Side-chain changes in a nanobody against a Deinococcus RNA-binding protein

The target is an RNA-binding protein from Deinococcus: MTGRARRAADTVRPAPQEERGDVQDTIDLQDFLKLRGVVETGGEAKFRVQGGEVRLNGEVETRRRKKLRRGDVVEYAGHVLKVDF

The starting nanobody, numbered sequentially along its chain: QVQLVESGGGLVQAGGSLRLSCAASGRTSSIKLMGWYRQAPGKQRELVAAIDSDGDTAYGDFVKGRFTISRGNAKNTVYLQMNSLSVEDTAVYYCAADPGNYKPSLWLHPVVYDYWGQGTQVTVSS

Here is the predicted structure of the unmutated complex.
């Protein structure tokens, strides 16, 4: 437990890394939405992201494989979720 | 890590004024965003005011020009001047801070802020 009631539910393990020169904890937007339980499947994530229903740092993001880093803020369906790993 | 210490809360009569202070210590050079939130019993925590490192500000709709956030002469200190207070302003007021640089539209969301103070009680009597 990290000392926050929502920390365990908000904590995200990074997806497998694709970029060697910039090895950091990152996660694809679609995977983040699934991990946080706001979509059930990758197909749903793709549909919602490409449909313009998801915002990243205040701007609509339509790239489902957009890499998220610590501090990024995702808005979807009334949820505001911060990447905090 | 950053520590935030609020001061200036207390009891004040309706129509009165109060000035809250928040001092940040620790790794404060990374702080880009500071603000004030409040929480009344039975209500959700809501933005009162926020100010970023460029001096841009945002206020909760309920403020209606009565409160002003400002930076003090001391580094990483912010103030909240509260005027024309009413019983509806009674709440615990929290200082919050974050190292991220975000658009002002995001400043209203408590999840954006990594660091929080313990809060200071403001009680407005009628």
């Amino acid at each position: 437990m990290t000392g926050r009631a929502r920390r365990a539910a908000d904590t995200v393990r990074p997806a497998p890394q694709e970029e060697r020169g910039d090895v950091q904890d990152t996660i694809d937007l679609q995977d983040f939405l699934k991990l946080r339980g706001v979509v059930e499947t990758g197909g749903e994530a793709k549909f919602r992201v490409q449909g313009g229903e998801v915002r990243l740092n205040g701007e609509v993001e339509t790239r489902r494989r957009k890499k998220l880093r610590r501090g990024d803020v995702v808005e979807y369906a009334g949820h505001v979720l911060k990447v905090d790993f | 890590q950053v520590q935030l210490v609020e001061s200036g809360g207390g009891l004040v009569q309706a129509g009165g004024s109060l000035r809250l202070s928040c001092a940040a210590s620790g790794r404060t050079s990374s702080i880009k965003l500071m603000g004030w939130y409040r929480q009344a019993p039975g209500k959700q925590r809501e933005l009162v005011a926020a100010i970023d490192s460029d001096g841009d500000t945002a206020y909760g709709d309920f403020v209606k020009g009565r409160f002003t956030i400002s930076r003090g002469n001391a580094k990483n200190t912010v103030y909240l001047q509260m005027n024309s207070l009413s019983v509806e302003d009674t709440a615990v007021y929290y200082c919050a801070a974050d190292p991220g640089n975000y658009k002002p539209s995001l400043w209203l969301h408590p999840v954006v802020y990594d660091y929080w103070g313990q809060g200071t009680q403001v009680t407005v009597s009628s």

All structures here are predicted, and every verdict on binding is computed from their interfaces rather than measured.

1. The first variant changes the binder's tyrosine 102 to phenylalanine and leucine 106 to aspartate, both in CDR3. Tyr102 touches target Gly71 and Val73 and hydrogen-bonds to the Gly71 backbone, while Leu106 lies against target Asn57, Val73 and Glu75. Do these changes improve binding? No, predicted binding is worse, so the starting design remains the baseline. The binder docks differently, with Phe102 on target Asp31 and Lys34 and Asp106 on target Leu35. Losing the hydroxyl and bringing an acid toward Glu75 could each disfavor the original site.

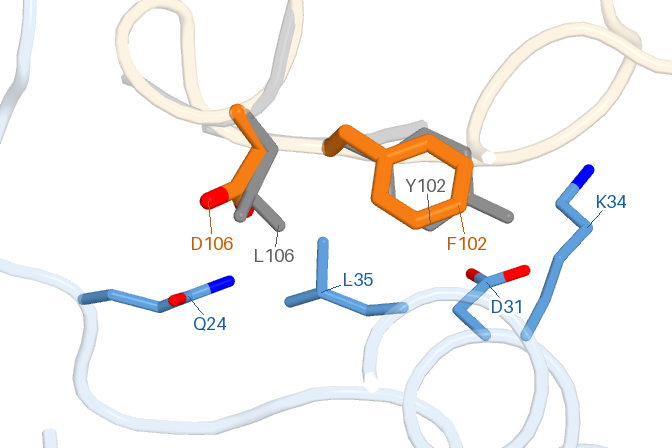
Tyrosine 102 to phenylalanine and leucine 106 to aspartate, with old side chains gray, new ones orange, and target Gln24, Asp31, Lys34 and Leu35 blue. Dashes in these pictures mark polar contacts in a single prediction; the text follows the consensus of the predictions, so the two can differ.

2. The binder's Asp54, in CDR2, has no steady contact with the target. Is binding tighter or looser after changing aspartate 54 to glycine? Tighter, by prediction, and this variant becomes the baseline. Gly54 makes no steady contact either, so the contacts do not explain the gain.

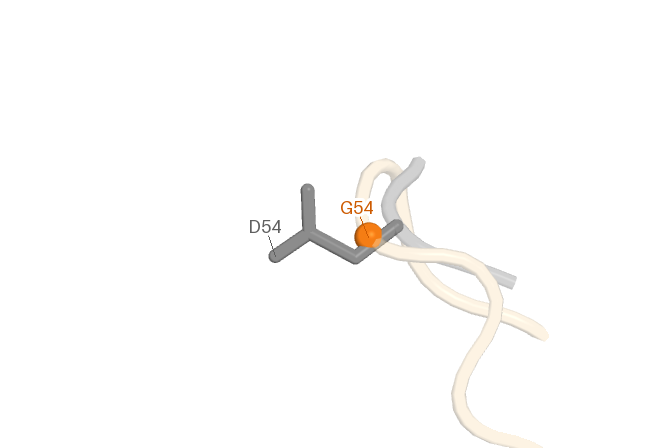
Aspartate 54 to glycine, with no target residue near enough to draw.

3. The binder's Leu106 rests on target Asn57, Val73 and Glu75. Is there any benefit from changing leucine 106 to arginine? None: it is a large predicted liability, and the binder can no longer be placed reliably. Although arginine could in principle pair with Glu75, its long, charged side chain probably suits the nonpolar Val73 poorly.

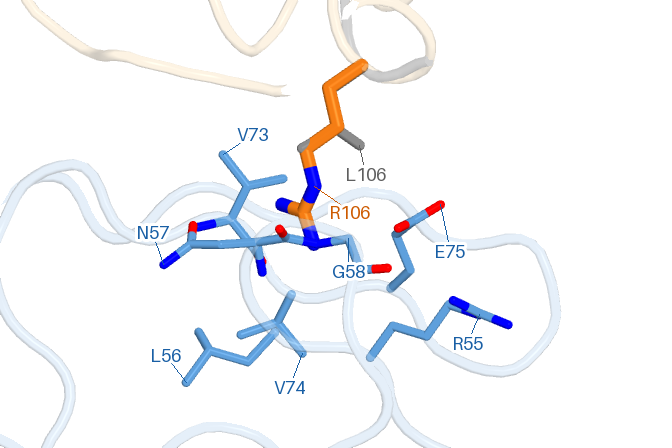
Leucine 106 to arginine, with target residues including Arg55, Asn57, Val73 and Glu75.

4. This variant changes the binder's tyrosine 102 to arginine and lysine 103 to proline. Tyr102 bonds to the target's Gly71 backbone and touches Val73, while Lys103 lies against target Gly58 and forms a salt bridge with Glu59. Is this a gain or a loss for binding? A loss, the prediction suggests. Arg102 keeps the backbone bond but sits near target Lys82, and Pro103 touches target Asn57. Repulsion between Arg102 and Lys82 is a plausible cause, though the two changes cannot be judged separately here.

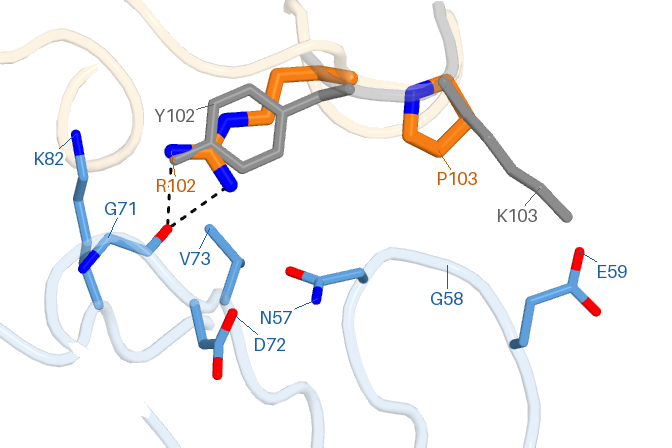
Tyrosine 102 to arginine and lysine 103 to proline, with target Asn57, Glu59, Gly71, Val73 and Lys82.

5. The binder's Asp98, in CDR3, forms a salt bridge with target Lys82, as its Lys103 does with target Glu59. Does binding drop on changing aspartate 98 to glutamine and lysine 103 to tyrosine? Yes, predicted binding drops sharply. The binder shifts, leaving Gln98 only grazing Lys82. Tyr103 touches target Ala8, Asn57, Gly58 and Glu59, and hydrogen-bonds to Glu59 and the Ala8 backbone. These contacts may be poor compensation for the lost charge pairs, but either change could be responsible.

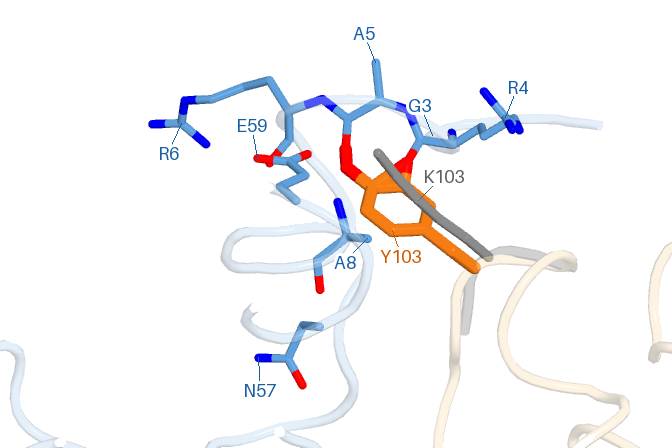
Lysine 103 to tyrosine, with target residues including Ala8, Asn57 and Glu59.

6. The binder's His109, in CDR3, leans on Val80 in a target strand. Does changing histidine 109 to leucine make a weaker binder? Yes, a far weaker one is predicted, with no dependable docking arrangement. Leucine would seem a natural partner for valine, so the flat shape or polarity of the histidine ring may matter more than hydrophobicity alone.

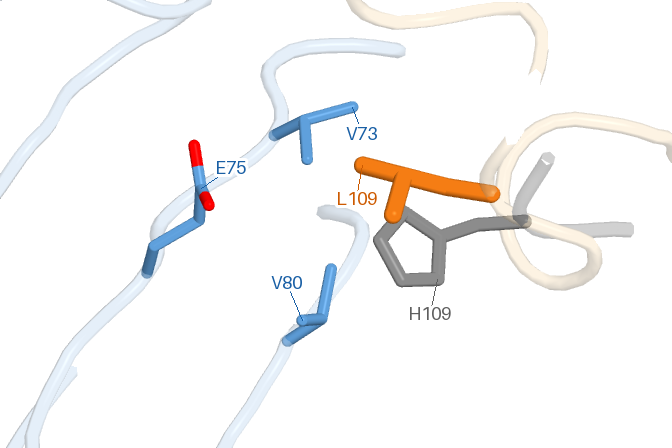
Histidine 109 to leucine, with target Val73, Glu75 and Val80.

7. In CDR3, Lys103 touches target Gly58 and pairs with Glu59, while the binder's Ser105 has no lasting contact. Does changing lysine 103 to proline and serine 105 to tyrosine make the nanobody bind better? Yes, predicted binding goes up, and both changes enter the baseline. Pro103 rests on Gly58 without the salt bridge, and Tyr105 lies against target Glu75 and hydrogen-bonds to it. The tyrosine's longer reach may outweigh the lost charge pair, and proline may stiffen the loop.

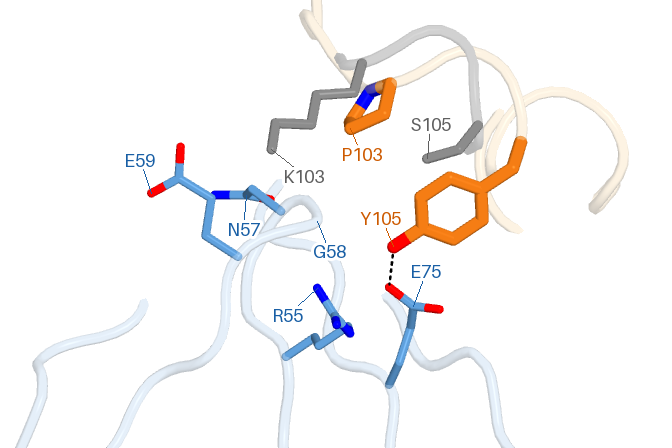
Lysine 103 to proline and serine 105 to tyrosine, with target Gly58, Glu59 and Glu75.

8. The binder's Tyr105 now touches and hydrogen-bonds to target Glu75. Is binding tighter or looser after changing tyrosine 105 to serine again? Much looser, as modelled. Ser105 finds no steady partner. Because Pro103 stays in place, this variant isolates the tyrosine and suggests that the previous gain depends on it.

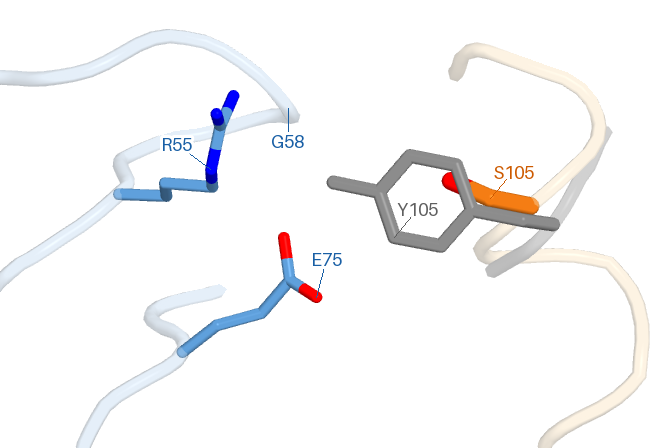
Tyrosine 105 to serine, with target Arg55, Gly58 and Glu75.

9. The binder's Val112, in CDR3, makes a backbone hydrogen bond with target Lys82. Does any benefit come from changing valine 112 to tyrosine? No, the predicted cost is large, and the binder's position becomes uncertain. A backbone bond needs the chains to approach closely, and a bulky ring probably interferes with that.

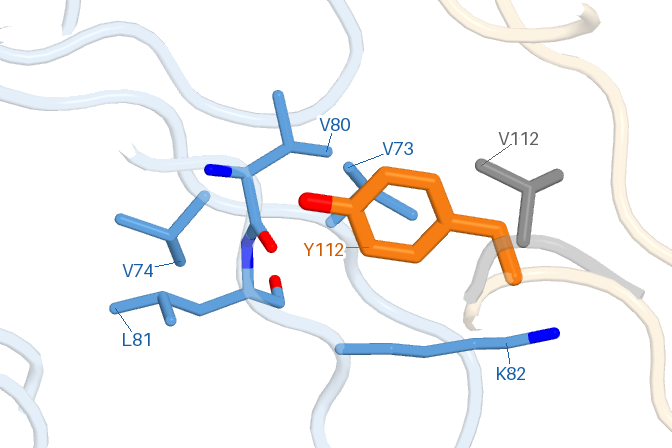
Valine 112 to tyrosine, with target residues including Val73, Val80 and Lys82.

10. The binder's Pro103 sits against Gly58 in a target loop. Is changing proline 103 to tyrosine a gain or a loss? It appears to be a heavy loss in computed binding. Tyr103 touches target Gly58 and Glu59 and hydrogen-bonds to the latter. The binder's Tyr105 also gains a bond to the Gly58 backbone, and its Val112 meets target Val73. These added contacts do not explain the result; perhaps proline's restraint on the loop is worth more.

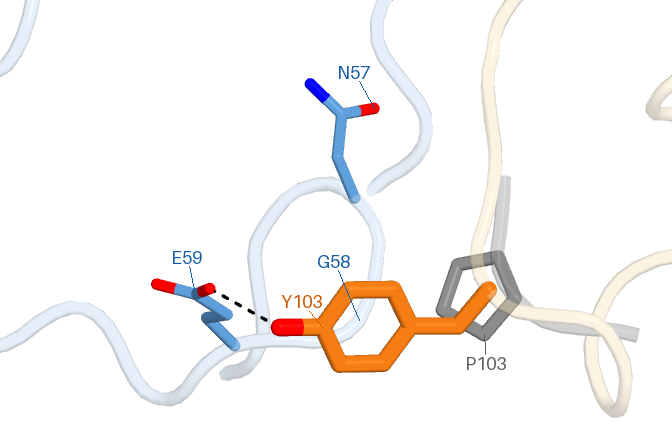
Proline 103 to tyrosine, with target Asn57, Gly58 and Glu59.

11. The binder's Val111, in CDR3, nestles against target Val80. Does binding fall on changing valine 111 to serine? Yes, it falls steeply in the prediction. Ser111 hydrogen-bonds to the Val80 backbone in place of the packing. A hydroxyl bonds readily to water anyway, so the new bond probably cannot repay the lost nonpolar contact.

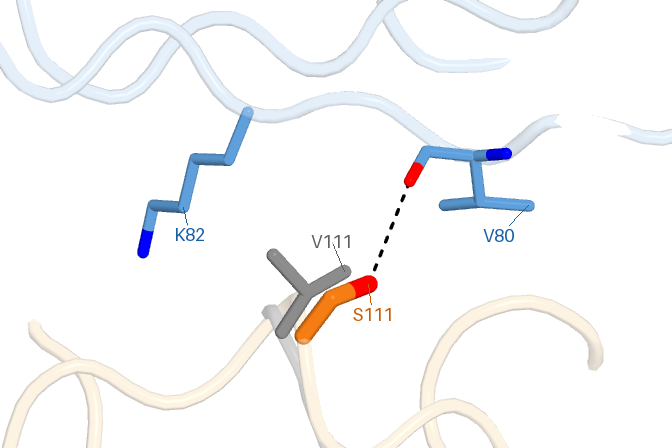
Valine 111 to serine, with target Val80 and Lys82.

12. The binder's Asp98 pairs with the positive charge of target Lys82. Might changing aspartate 98 to tryptophan weaken the binder? Yes, it is expected to bind more weakly. Trp98 reaches target Gly71, and the binder's Val112 picks up target Val73, but the salt bridge is gone. Complementary charge seems more useful here than a large ring.

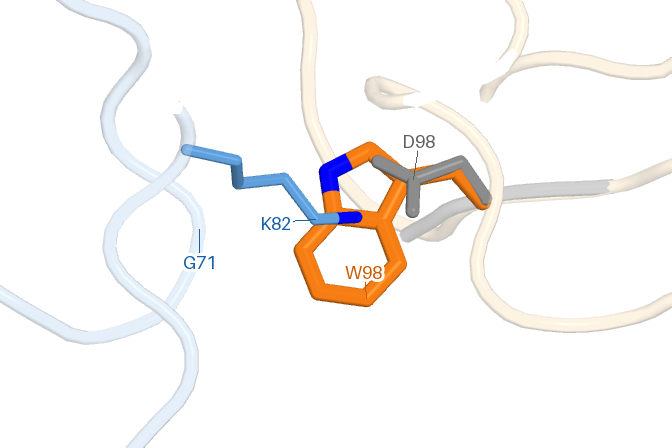
Aspartate 98 to tryptophan, with target Gly71 and Lys82.

13. The binder's Tyr105 engages target Glu75, and its Val111 touches target Val80. Does changing tyrosine 105 to serine and valine 111 to isoleucine improve binding? No, modelled binding is far worse. Ile111 still touches Val80, but Ser105 has no steady contact. The serine change alone is very costly in variant 8, so it could account for this result, leaving isoleucine's effect unknown.

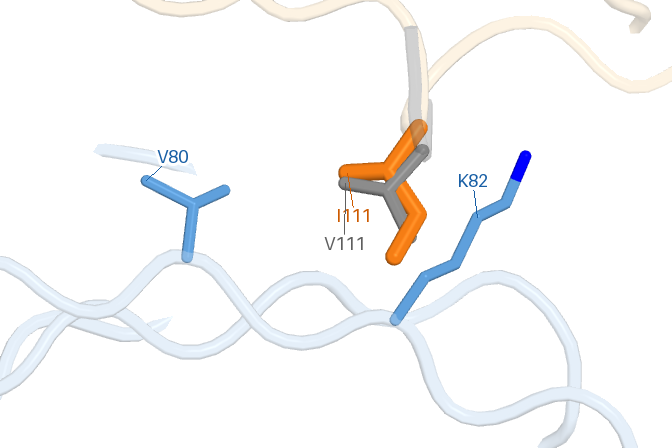
Valine 111 to isoleucine, with target Val80 and Lys82.

14. The binder's Ser29, in CDR1, makes no consistent contact with the target. Does binding tighten or loosen after changing serine 29 to phenylalanine? It is predicted to tighten, and the change joins the baseline. Phe29 has no consistent contact either, so the interface offers no direct explanation.

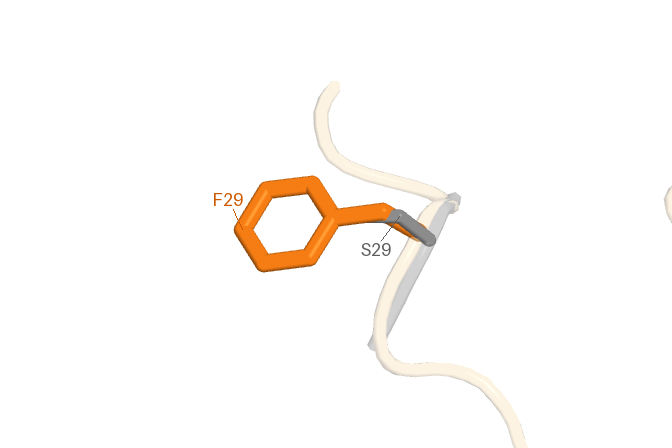
Serine 29 to phenylalanine, with no target residue near enough to draw.

15. In this baseline, Tyr105 lies against target Gly58 and Glu75 and hydrogen-bonds to Glu75. Is anything gained by changing tyrosine 105 to lysine? No, it is a serious liability for predicted binding. Lys105 touches Gly58 but sits near target Arg55 instead of pairing with Glu75, and the binder's Pro103 loses its contact with Gly58. Repulsion from Arg55 likely adds to the cost of removing the ring and its hydroxyl.

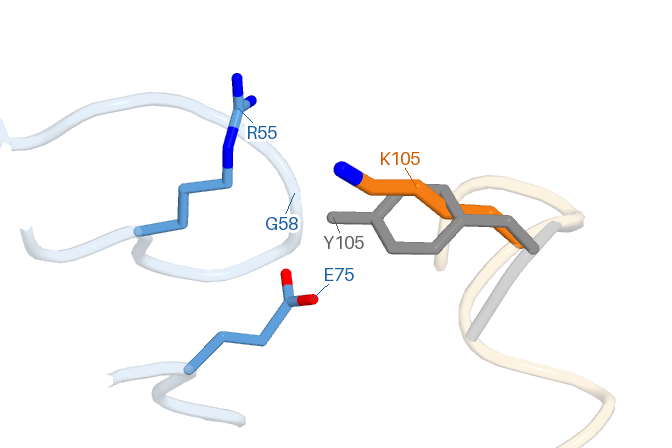
Tyrosine 105 to lysine, with target Arg55, Gly58 and Glu75.

16. The binder's Tyr102 bonds to the target's Gly71 backbone and touches Val73, while its Leu106 covers target Asn57, Val73 and Glu75. Would changing tyrosine 102 to isoleucine and leucine 106 to lysine be a gain or a loss? A large predicted loss, with no trustworthy placement of the binder. Isoleucine lacks the bonding hydroxyl, and lysine brings charge toward Val73, so either or both may be responsible.

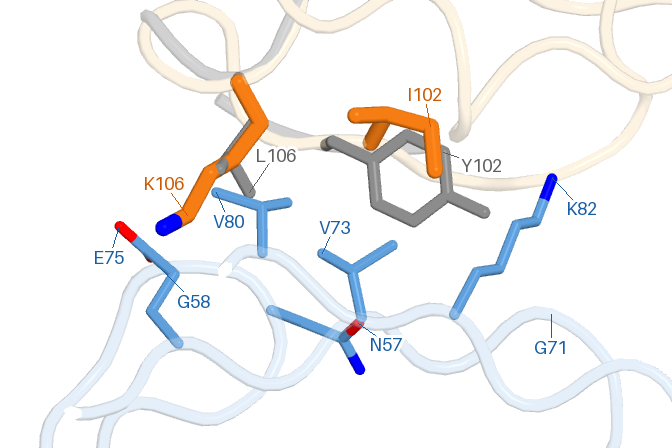
Tyrosine 102 to isoleucine and leucine 106 to lysine, with target Asn57, Gly71, Val73 and Glu75.

17. The binder's Leu106 spans target Asn57 in a loop and Val73 and Glu75 in a strand. Does binding drop on changing leucine 106 to phenylalanine? Yes, computed binding drops a long way, and no convincing complex emerges. Phenylalanine is also nonpolar, which suggests that this spot selects for leucine's size and shape as well as its hydrophobicity.

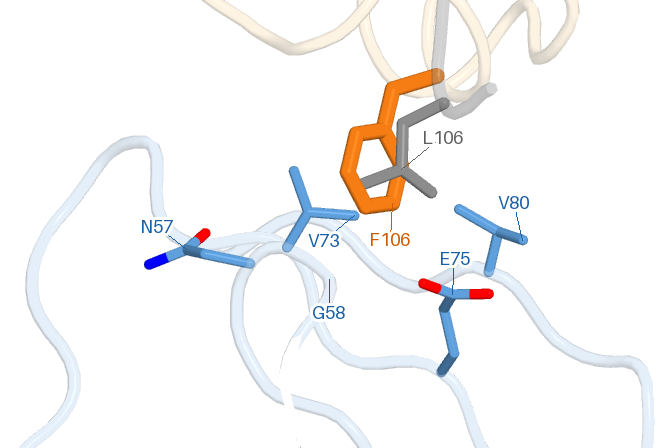
Leucine 106 to phenylalanine, with target residues including Asn57, Val73 and Glu75.

18. The binder's His109 rests against target Val80. Does changing histidine 109 to tyrosine make a weaker binder? No, the two are predicted to be about equivalent, and the baseline keeps histidine. Tyr109 also rests against Val80. Taken with the leucine result, this suggests that the position favors a flat ring carrying a polar group.

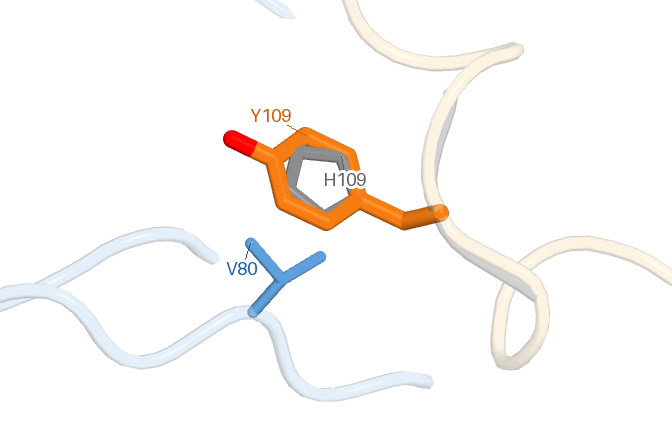
Histidine 109 to tyrosine, with target Val80.

The best design overall changes serine 29 to phenylalanine, aspartate 54 to glycine, lysine 103 to proline and serine 105 to tyrosine. It is predicted to bind far better than the starting nanobody, and its interface is modelled with confidence.

Its sequence: QVQLVESGGGLVQAGGSLRLSCAASGRTFSIKLMGWYRQAPGKQRELVAAIDSGGDTAYGDFVKGRFTISRGNAKNTVYLQMNSLSVEDTAVYYCAADPGNYPPYLWLHPVVYDYWGQGTQVTVSS

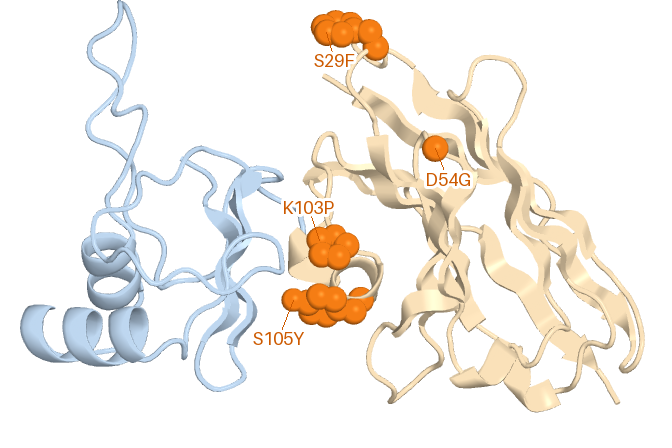
The whole final complex, with the target pale blue, the binder pale orange and the side chains that differ from the start as orange spheres.

The predictions favor a binder whose CDR3 covers the target's strand residues Gly71, Val73, Glu75, Val80 and Lys82 and the loop at Asn57 and Gly58. They favor tyrosines at binder positions 102 and 105, each combining packing with a hydrogen bond, to the Gly71 backbone and to Glu75 respectively. Leucine suits position 106, and proline works at 103 alongside Tyr105. Target Val80 is well served by valine at 111 and histidine or tyrosine at 109. Target Lys82 takes a backbone bond from the binder's Val112 and salt bridges from its Asp98 and Asp114, though no variant tests Asp114. The binder's Phe29 and Gly54 also help in the predictions, despite having no steady target contact.

The predictions disfavor charge or a bulky ring at 106, serine or lysine at 105, tyrosine at 103 or 112, leucine at 109, serine at 111 and loss of the acid at 98. They also suggest keeping positive side chains away from target Arg55 and Lys82. On this surface, extra contacts alone do not ensure better predicted binding, and matching shape and charge appears to count for more.